The target is a NUDIX hydrolase from Negativibacillus.

Target sequence: MLRVRMVNEDTQNLPITFSVIVSQYQGKWVLCQHKQRATWEVPGGHIEPGETPEEAARRELYEESGAKEYDLREIGVYGVKRDEQEDFGMLYFAQIHSFDTLPRDFEMKRVELFDTLPENMTYPQIQPYLVKMVQQAEPAPSSPTAQGRAVGHKNKVFCS

Starting minibinder sequence: SQRERMMRYYLRRGRIALEEAKHNLSEEAKKRIRKFIYRFKRFFPDNPEVQELIAELEELLAQ

The two are predicted to dock like this:
């Protein structure tokens, strides 16, 4: 049985082995597709020897999406449990502002923008949950009212 | 730029992989070396420092 969760306990000694970057560009989700698959997934991958989770996140985001300018924020550690084995990853959110032009003939990944997550996700029991966790942590960019968001009225609050 | 920062990152890691492979050219080390050559050729093919490191990595694999 597969389960996914955000880790709320101490993560100091957990073996974090992958980084996943839920990414947006102009309010749309950024997903990638391997040439040999018909399914879509969030940018990410395994942490390589000598990398931190953030270094792996920046590398995977660049390699898989071509993101050029972006803001990156750590959301937290998540766990994926299969039977009695749990693996841990670091979840990031990236607000992408621009993309680099990358050669497309080397790797067979495709990158597309989605208003809503497609049904044919590579990890359908994992990554929609992670997107939800990011949405709860990163409210939509809509107003200059971080304090004013609590009052719920855009026409009343200015952050000046 | 982010491209420049990423190039510097790959160069740093590629040089570490080169030095480690010089001490022990295992199958794992060869796989890492081939991966760096692929990344350099894909993302930074025209940079002279990258071209020099590719040549060093390829020479090591040819031994």
């Amino acid at each position: 049985m597969l389960r996914v969760r955000m880790v709320n306990e101490d993560t100091q000694n957990l073996p974090i082995t992958f980084s996943v970057i839920v990414s947006q560009y102009q309010g749309k989700w950024v997903l990638c597709q391997h040439k040999q698959r018909a399914t879509w997934e969030v940018p990410g991958g395994h942490i390589e020897p000598g990398e931190t989770p953030e270094e792996a996140a920046r590398r995977e985001l660049y390699e898989e999406s071509g993101a050029k300018e972006y803001d990156l924020r750590e959301i937290g550690v998540y766990g994926v449990k299969r039977d009695e084995q749990e693996d841990f990853g670091m979840l990031y959110f990236a607000q992408i502002h621009s993309f680099d032009t990358l050669p497309r003939d080397f790797e067979m990944k495709r990158v597309e923008l989605f208003d809503t997550l497609p049904e044919n996700m590579t990890y359908p029991q994992i990554q929609p949950y992670l997107v939800k966790m990011v949405q709860q942590a990163e409210p939509a960019p809509s107003s200059p009212t971080a304090q004013g968001r609590a009052v719920g009225h855009k026409n009343k609050v200015f952050c000046s | 730029s982010q491209r420049e920062r990423m190039m510097r990152y790959y160069l740093r890691r590629g040089r570490i992989a080169l030095e480690e492979a010089k001490h022990n050219l295992s199958e794992e080390a060869k796989k890492r070396i081939r991966k760096f050559i692929y990344r350099f050729k894909r993302f930074f093919p025209d940079n002279p420092e990258v071209q020099e490191l590719i040549a060093e990595l390829e020479e090591l694999l040819a031994q």

Every structure and binding outcome here was computed, and none was measured in an experiment.

The first step made four swaps in the binder: Y to S at position 9, Y to Q at position 10, K to R at position 22 and Y to R at position 38. Predicted affinity rose, and this design became the baseline. In the binder's first helix, Y9 had hydrogen-bonded to target E51 and rested on E55, while Y10 had lain against R59 and bonded to E63. Now S9 bonded to E55, and Q10 took over E51 while still touching R59. Position 22 stayed clear of the target, and position 38 lost its contact with target F106. Smaller polar side chains may suit this charged surface, but the pose also shifted and no single swap can take the credit.

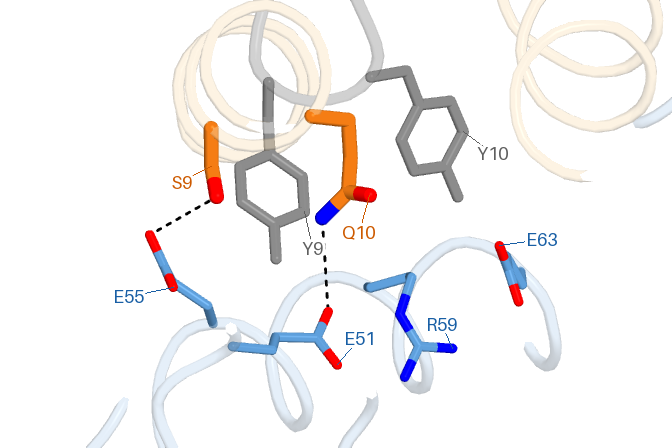
Y to Q at position 10 and Y to S at position 9 near target E51, E55, R59 and E63, with old side chains gray, new ones orange and target residues blue. Throughout, dashed lines are the polar contacts of just the one model drawn; the text goes by what most predictions agree on, which may be fewer bonds.

The next step combined Q to N at position 2, M to L at position 6, R to M at position 12 and R to I at position 39. The design came out far behind in the prediction. No reliable pose emerged, so the new contacts are unknown. Binder R12 had formed a salt bridge with target E55, and R39 had paired with E48 and E63. Hydrophobic replacements cannot do this, which may explain part of the loss.

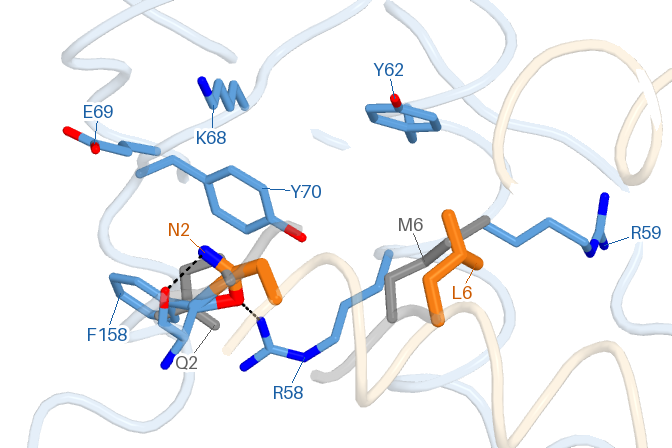
Q to N at position 2 and M to L at position 6, with target R58, R59, Y62 and Y70.

Swapping R to H at position 5, Q to E at position 10, R to K at position 42 and F to Y at position 43 was expected to reduce affinity sharply. Binder K42 and Y43 largely kept their predecessors' contacts, while H5 only grazed target R58. E10 put a negative charge beside target E51, where glutamine had made a hydrogen bond, so repulsion is a plausible cause. Binder R3 also lost its links to target Y62 and D100.

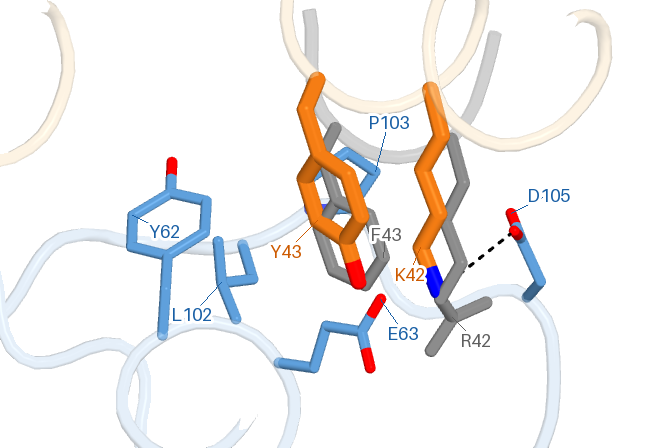
F to Y at position 43 and R to K at position 42, with target Y62, E63, L102 and D105.

R to Q at position 8 was predicted to be neutral. Neither side chain made steady contact with the target, and the baseline stood.

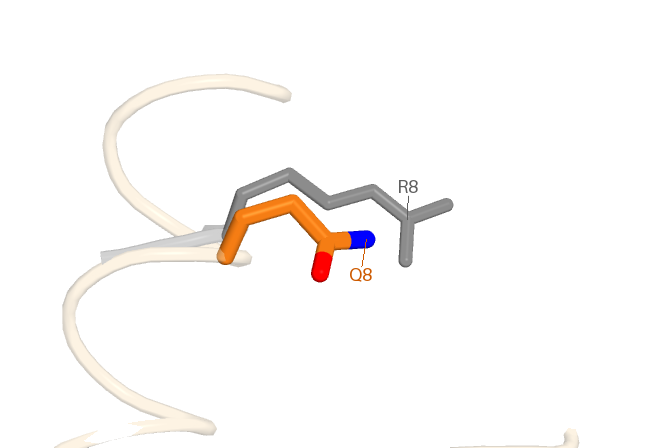
R to Q at position 8, with no target residue close enough to draw.

Another step brought S to A at position 9, R to K at position 13, K to R at position 35 and F to N at position 43. Predicted affinity fell steeply. Binder R13 had formed salt bridges with target E48 and E51 and a hydrogen bond to the P49 backbone. K13 paired with E55 and bonded to the G50 backbone instead, suggesting that lysine's charge cannot stand in for arginine's broad, branched tip. Binder A9 lost the hydrogen bond to target E55, N43 no longer reached L102, and R35 kept the bridge to E48. The damage may have had several sources.

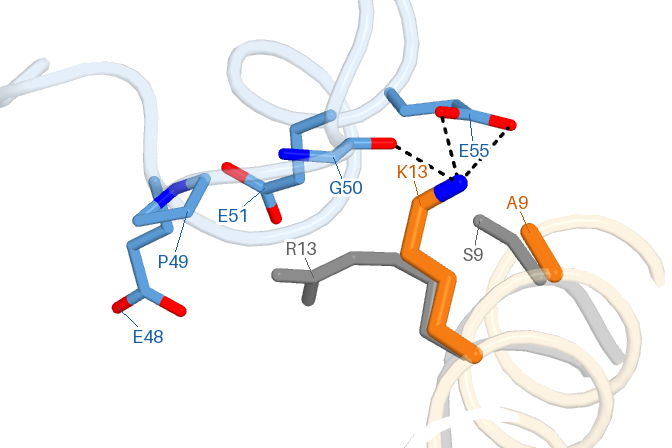
R to K at position 13 and S to A at position 9, with target E48, P49, G50, E51 and E55.

With R to A at position 42, predicted affinity held steady. This residue in the binder's second helix gave up a salt bridge with target D105 and settled against P103 and F106. Binder R38 and F43 also reached F106, so nonpolar contact may have made up for the lost bridge.

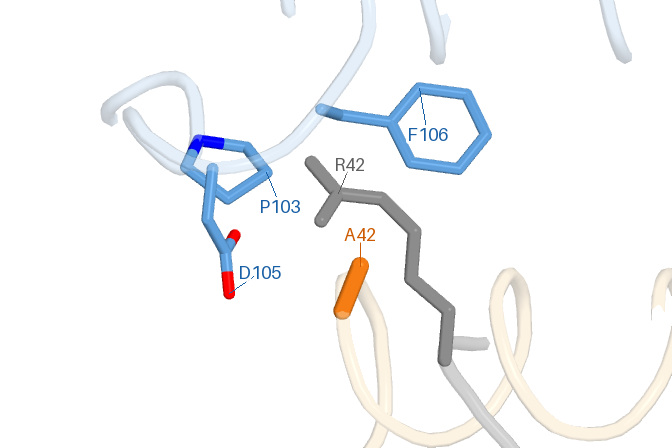
R to A at position 42, with target P103, D105 and F106.

R to V at position 42 came out level in the prediction. Valine likewise traded target D105 for P103 and F106, suggesting that the salt bridge was dispensable. The baseline kept its arginine.

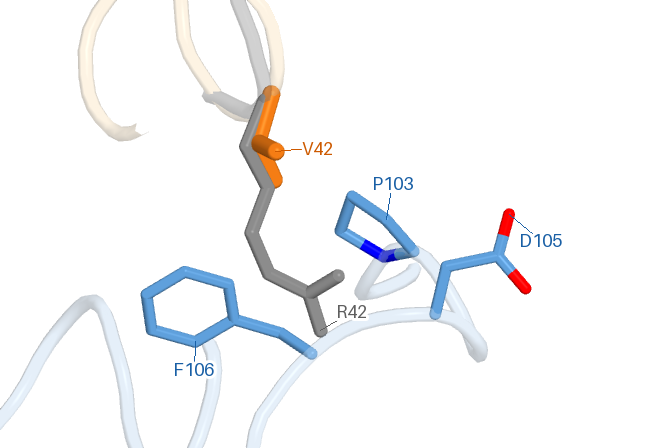
R to V at position 42, with target P103, D105 and F106.

Together, Q to D at position 2, R to E at position 5, M to H at position 6 and R to E at position 39 were predicted to diminish binding greatly. Binder D2 and E5 both formed salt bridges with target R58, though E5 also lay near the acidic E54, and H6 kept methionine's contacts. Binder E39, however, faced target E48 and E63, the very glutamates that arginine had paired with. Turning that attraction into repulsion probably outweighed any gain.

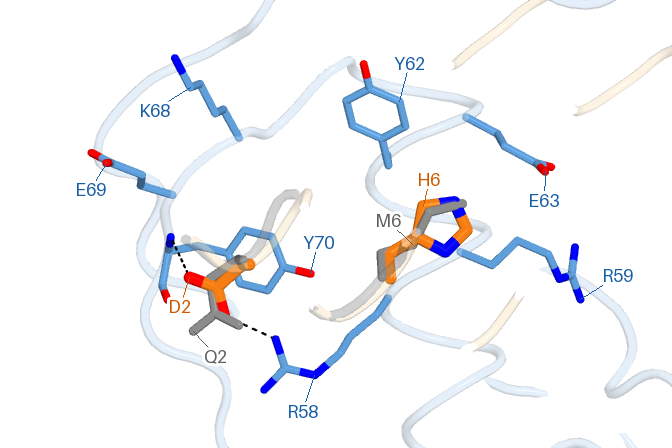
Q to D at position 2 and M to H at position 6, with target R58, R59, Y62 and Y70.

M to V at position 6 was expected to enhance affinity, and it was carried into a new baseline. Methionine had lain against target R59 and Y62, whereas valine sat against R58 and R59. Binder Q2 gained contact with target K68, while R3 lost a salt bridge with D100 and S9 its hydrogen bond to E55. A compact side chain may fit better against the nonpolar stems of the target's arginines, though these mixed changes do not fully explain the gain.

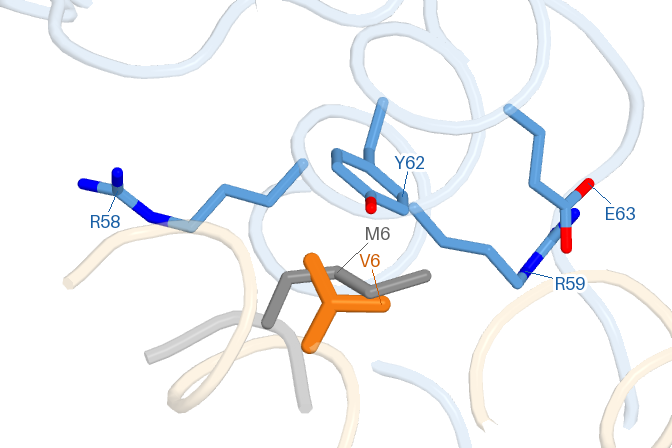
M to V at position 6, with target R58, R59, Y62 and E63.

The prediction for R to H at position 39 was deleterious. Histidine, shorter and mostly uncharged, merely rested on target E63, without arginine's salt bridges to E48 and E63. Binder R13 lost its own bridge to E48 as well. This lone swap suggests that a long, positive side chain was worthwhile here despite the like charge of target R59 nearby.

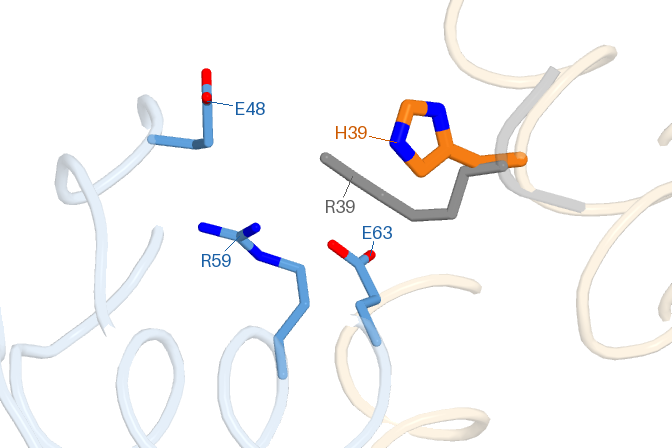
R to H at position 39, with target E48, R59 and E63.

The following step made Q to G at position 2, Q to Y at position 10, R to M at position 13 and R to S at position 42. It finished well behind in the prediction. Binder M13 touched target E51 but had none of arginine's polar bonds, a likely cost on this acidic loop. Y10 traded the hydrogen bond to target E51 for one to E63, G2 made only a backbone bond to K68, and S42 remained marginal.

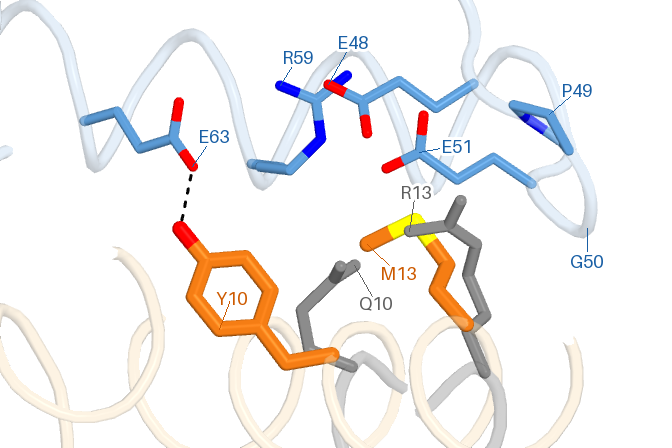
R to M at position 13 and Q to Y at position 10, with target E48, P49, E51, R59 and E63.

Combining Q to G at position 2, R to E at position 5, K to M at position 35 and R to T at position 42 left predicted affinity about the same. Binder G2 lost glutamine's hydrogen bonds to target R58 and Y70 but bonded to the K68 backbone. E5 turned a like-charge encounter with R58 into a salt bridge, M35 gave up the bridge to target E48, and T42 touched P103. Gains and losses may have cancelled. Still, G2 and E5 were tolerated here, making them weaker suspects for the earlier drops.

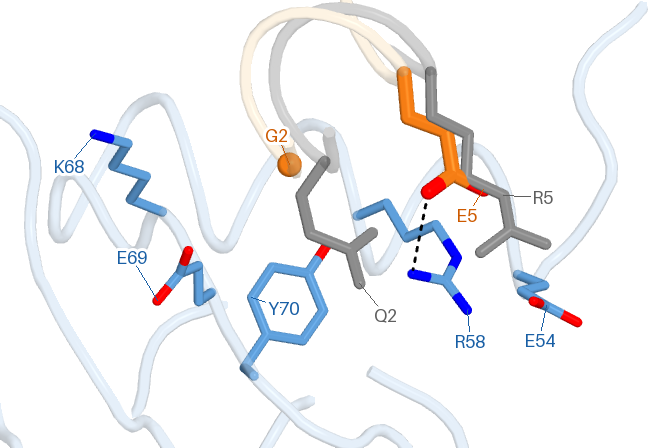
Q to G at position 2 and R to E at position 5, with target E54, R58, K68 and Y70.

E to P at position 27 had no appreciable effect on predicted binding. Proline can disrupt a helix, but it was tolerated at this site in the second helix, which had no steady target contact.

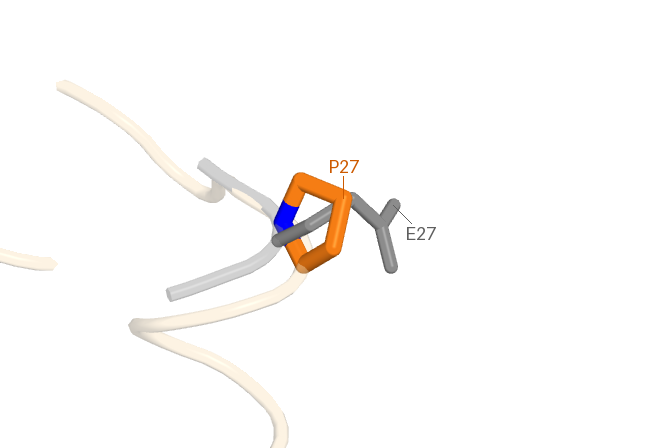
E to P at position 27, with no target residue near enough to show.

On its own, K to M at position 35 was predicted to be neutral. The salt bridge with target E48 disappeared at little apparent cost, perhaps because binder R13 and R39 already engaged that glutamate.

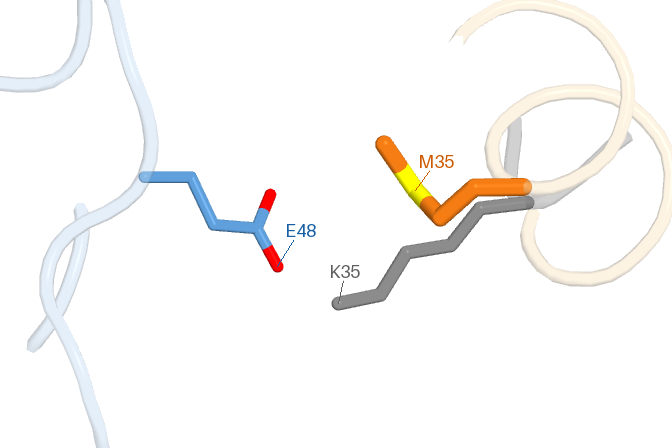
K to M at position 35, with target E48.

A to R at position 55 came out even in the prediction. Both side chains, in the binder's third helix, stayed off the target, so the added charge found no partner there.

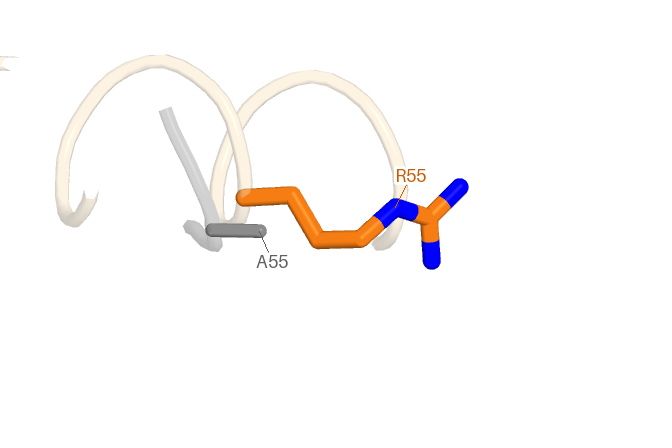
A to R at position 55, with no target residue within drawing range.

A further step joined Q to Y at position 10, R to N at position 13, H to A at position 23 and R to N at position 42. Predicted affinity dropped heavily. Binder N13 only brushed target P49, G50 and E51, and Y10 again left E51 for E63. Position 23 made no steady contact, while N42 lay against target P103, D105 and F106. Losing R13 probably mattered, though its effect cannot be separated from the return of Y10.

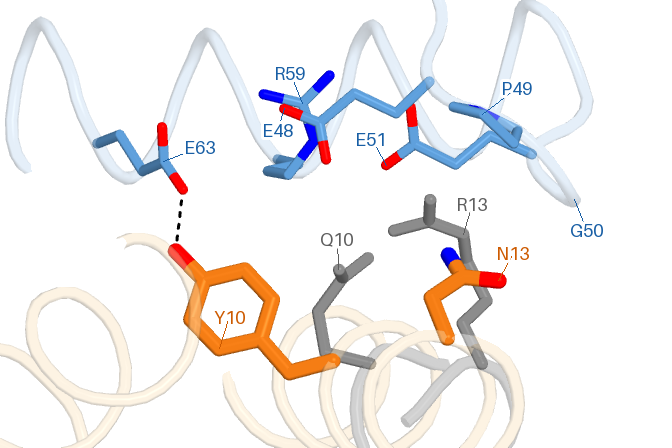
R to N at position 13 and Q to Y at position 10, with target E48, P49, E51, R59 and E63.

The best design kept the four swaps of the first step plus M to V at position 6. It came out far ahead of the start in the prediction, with a confidently modelled interface.

Final sequence: SQRERVMRSQLRRGRIALEEARHNLSEEAKKRIRKFIRRFKRFFPDNPEVQELIAELEELLAQ

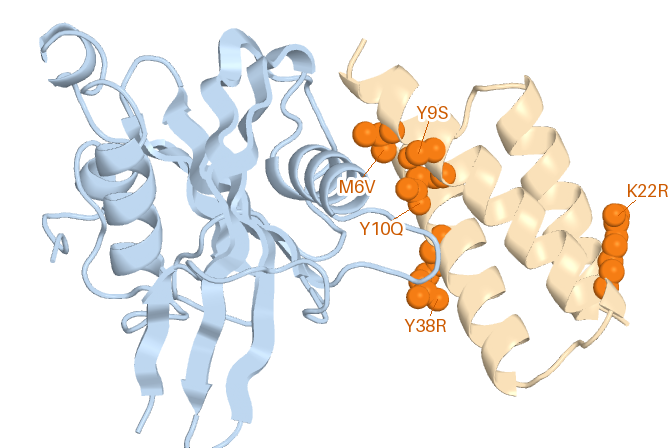
The final complex, with the target pale blue, the binder pale orange and side chains that differ from the start as orange spheres.

For this target, the predictions favored arginines facing the acidic patch: binder R39 between target E48 and E63, and R13 against E48, P49 and E51. The evidence was most direct for R39, since R13 was only replaced alongside other swaps. They also favored compact valine at position 6 against target R58 and R59 and, as part of a group, serine at 9 and neutral, polar glutamine at 10. Binder R12 on target E55 and aromatic F43 on Y62 and E63 completed the core, though neither was tested alone. Positions 35 and 42 tolerated uncharged replacements, and swaps away from the interface made little difference by themselves. The predictions argued against acidic side chains at 10 or 39, and against shortening or neutralizing the arginines at 13 and 39.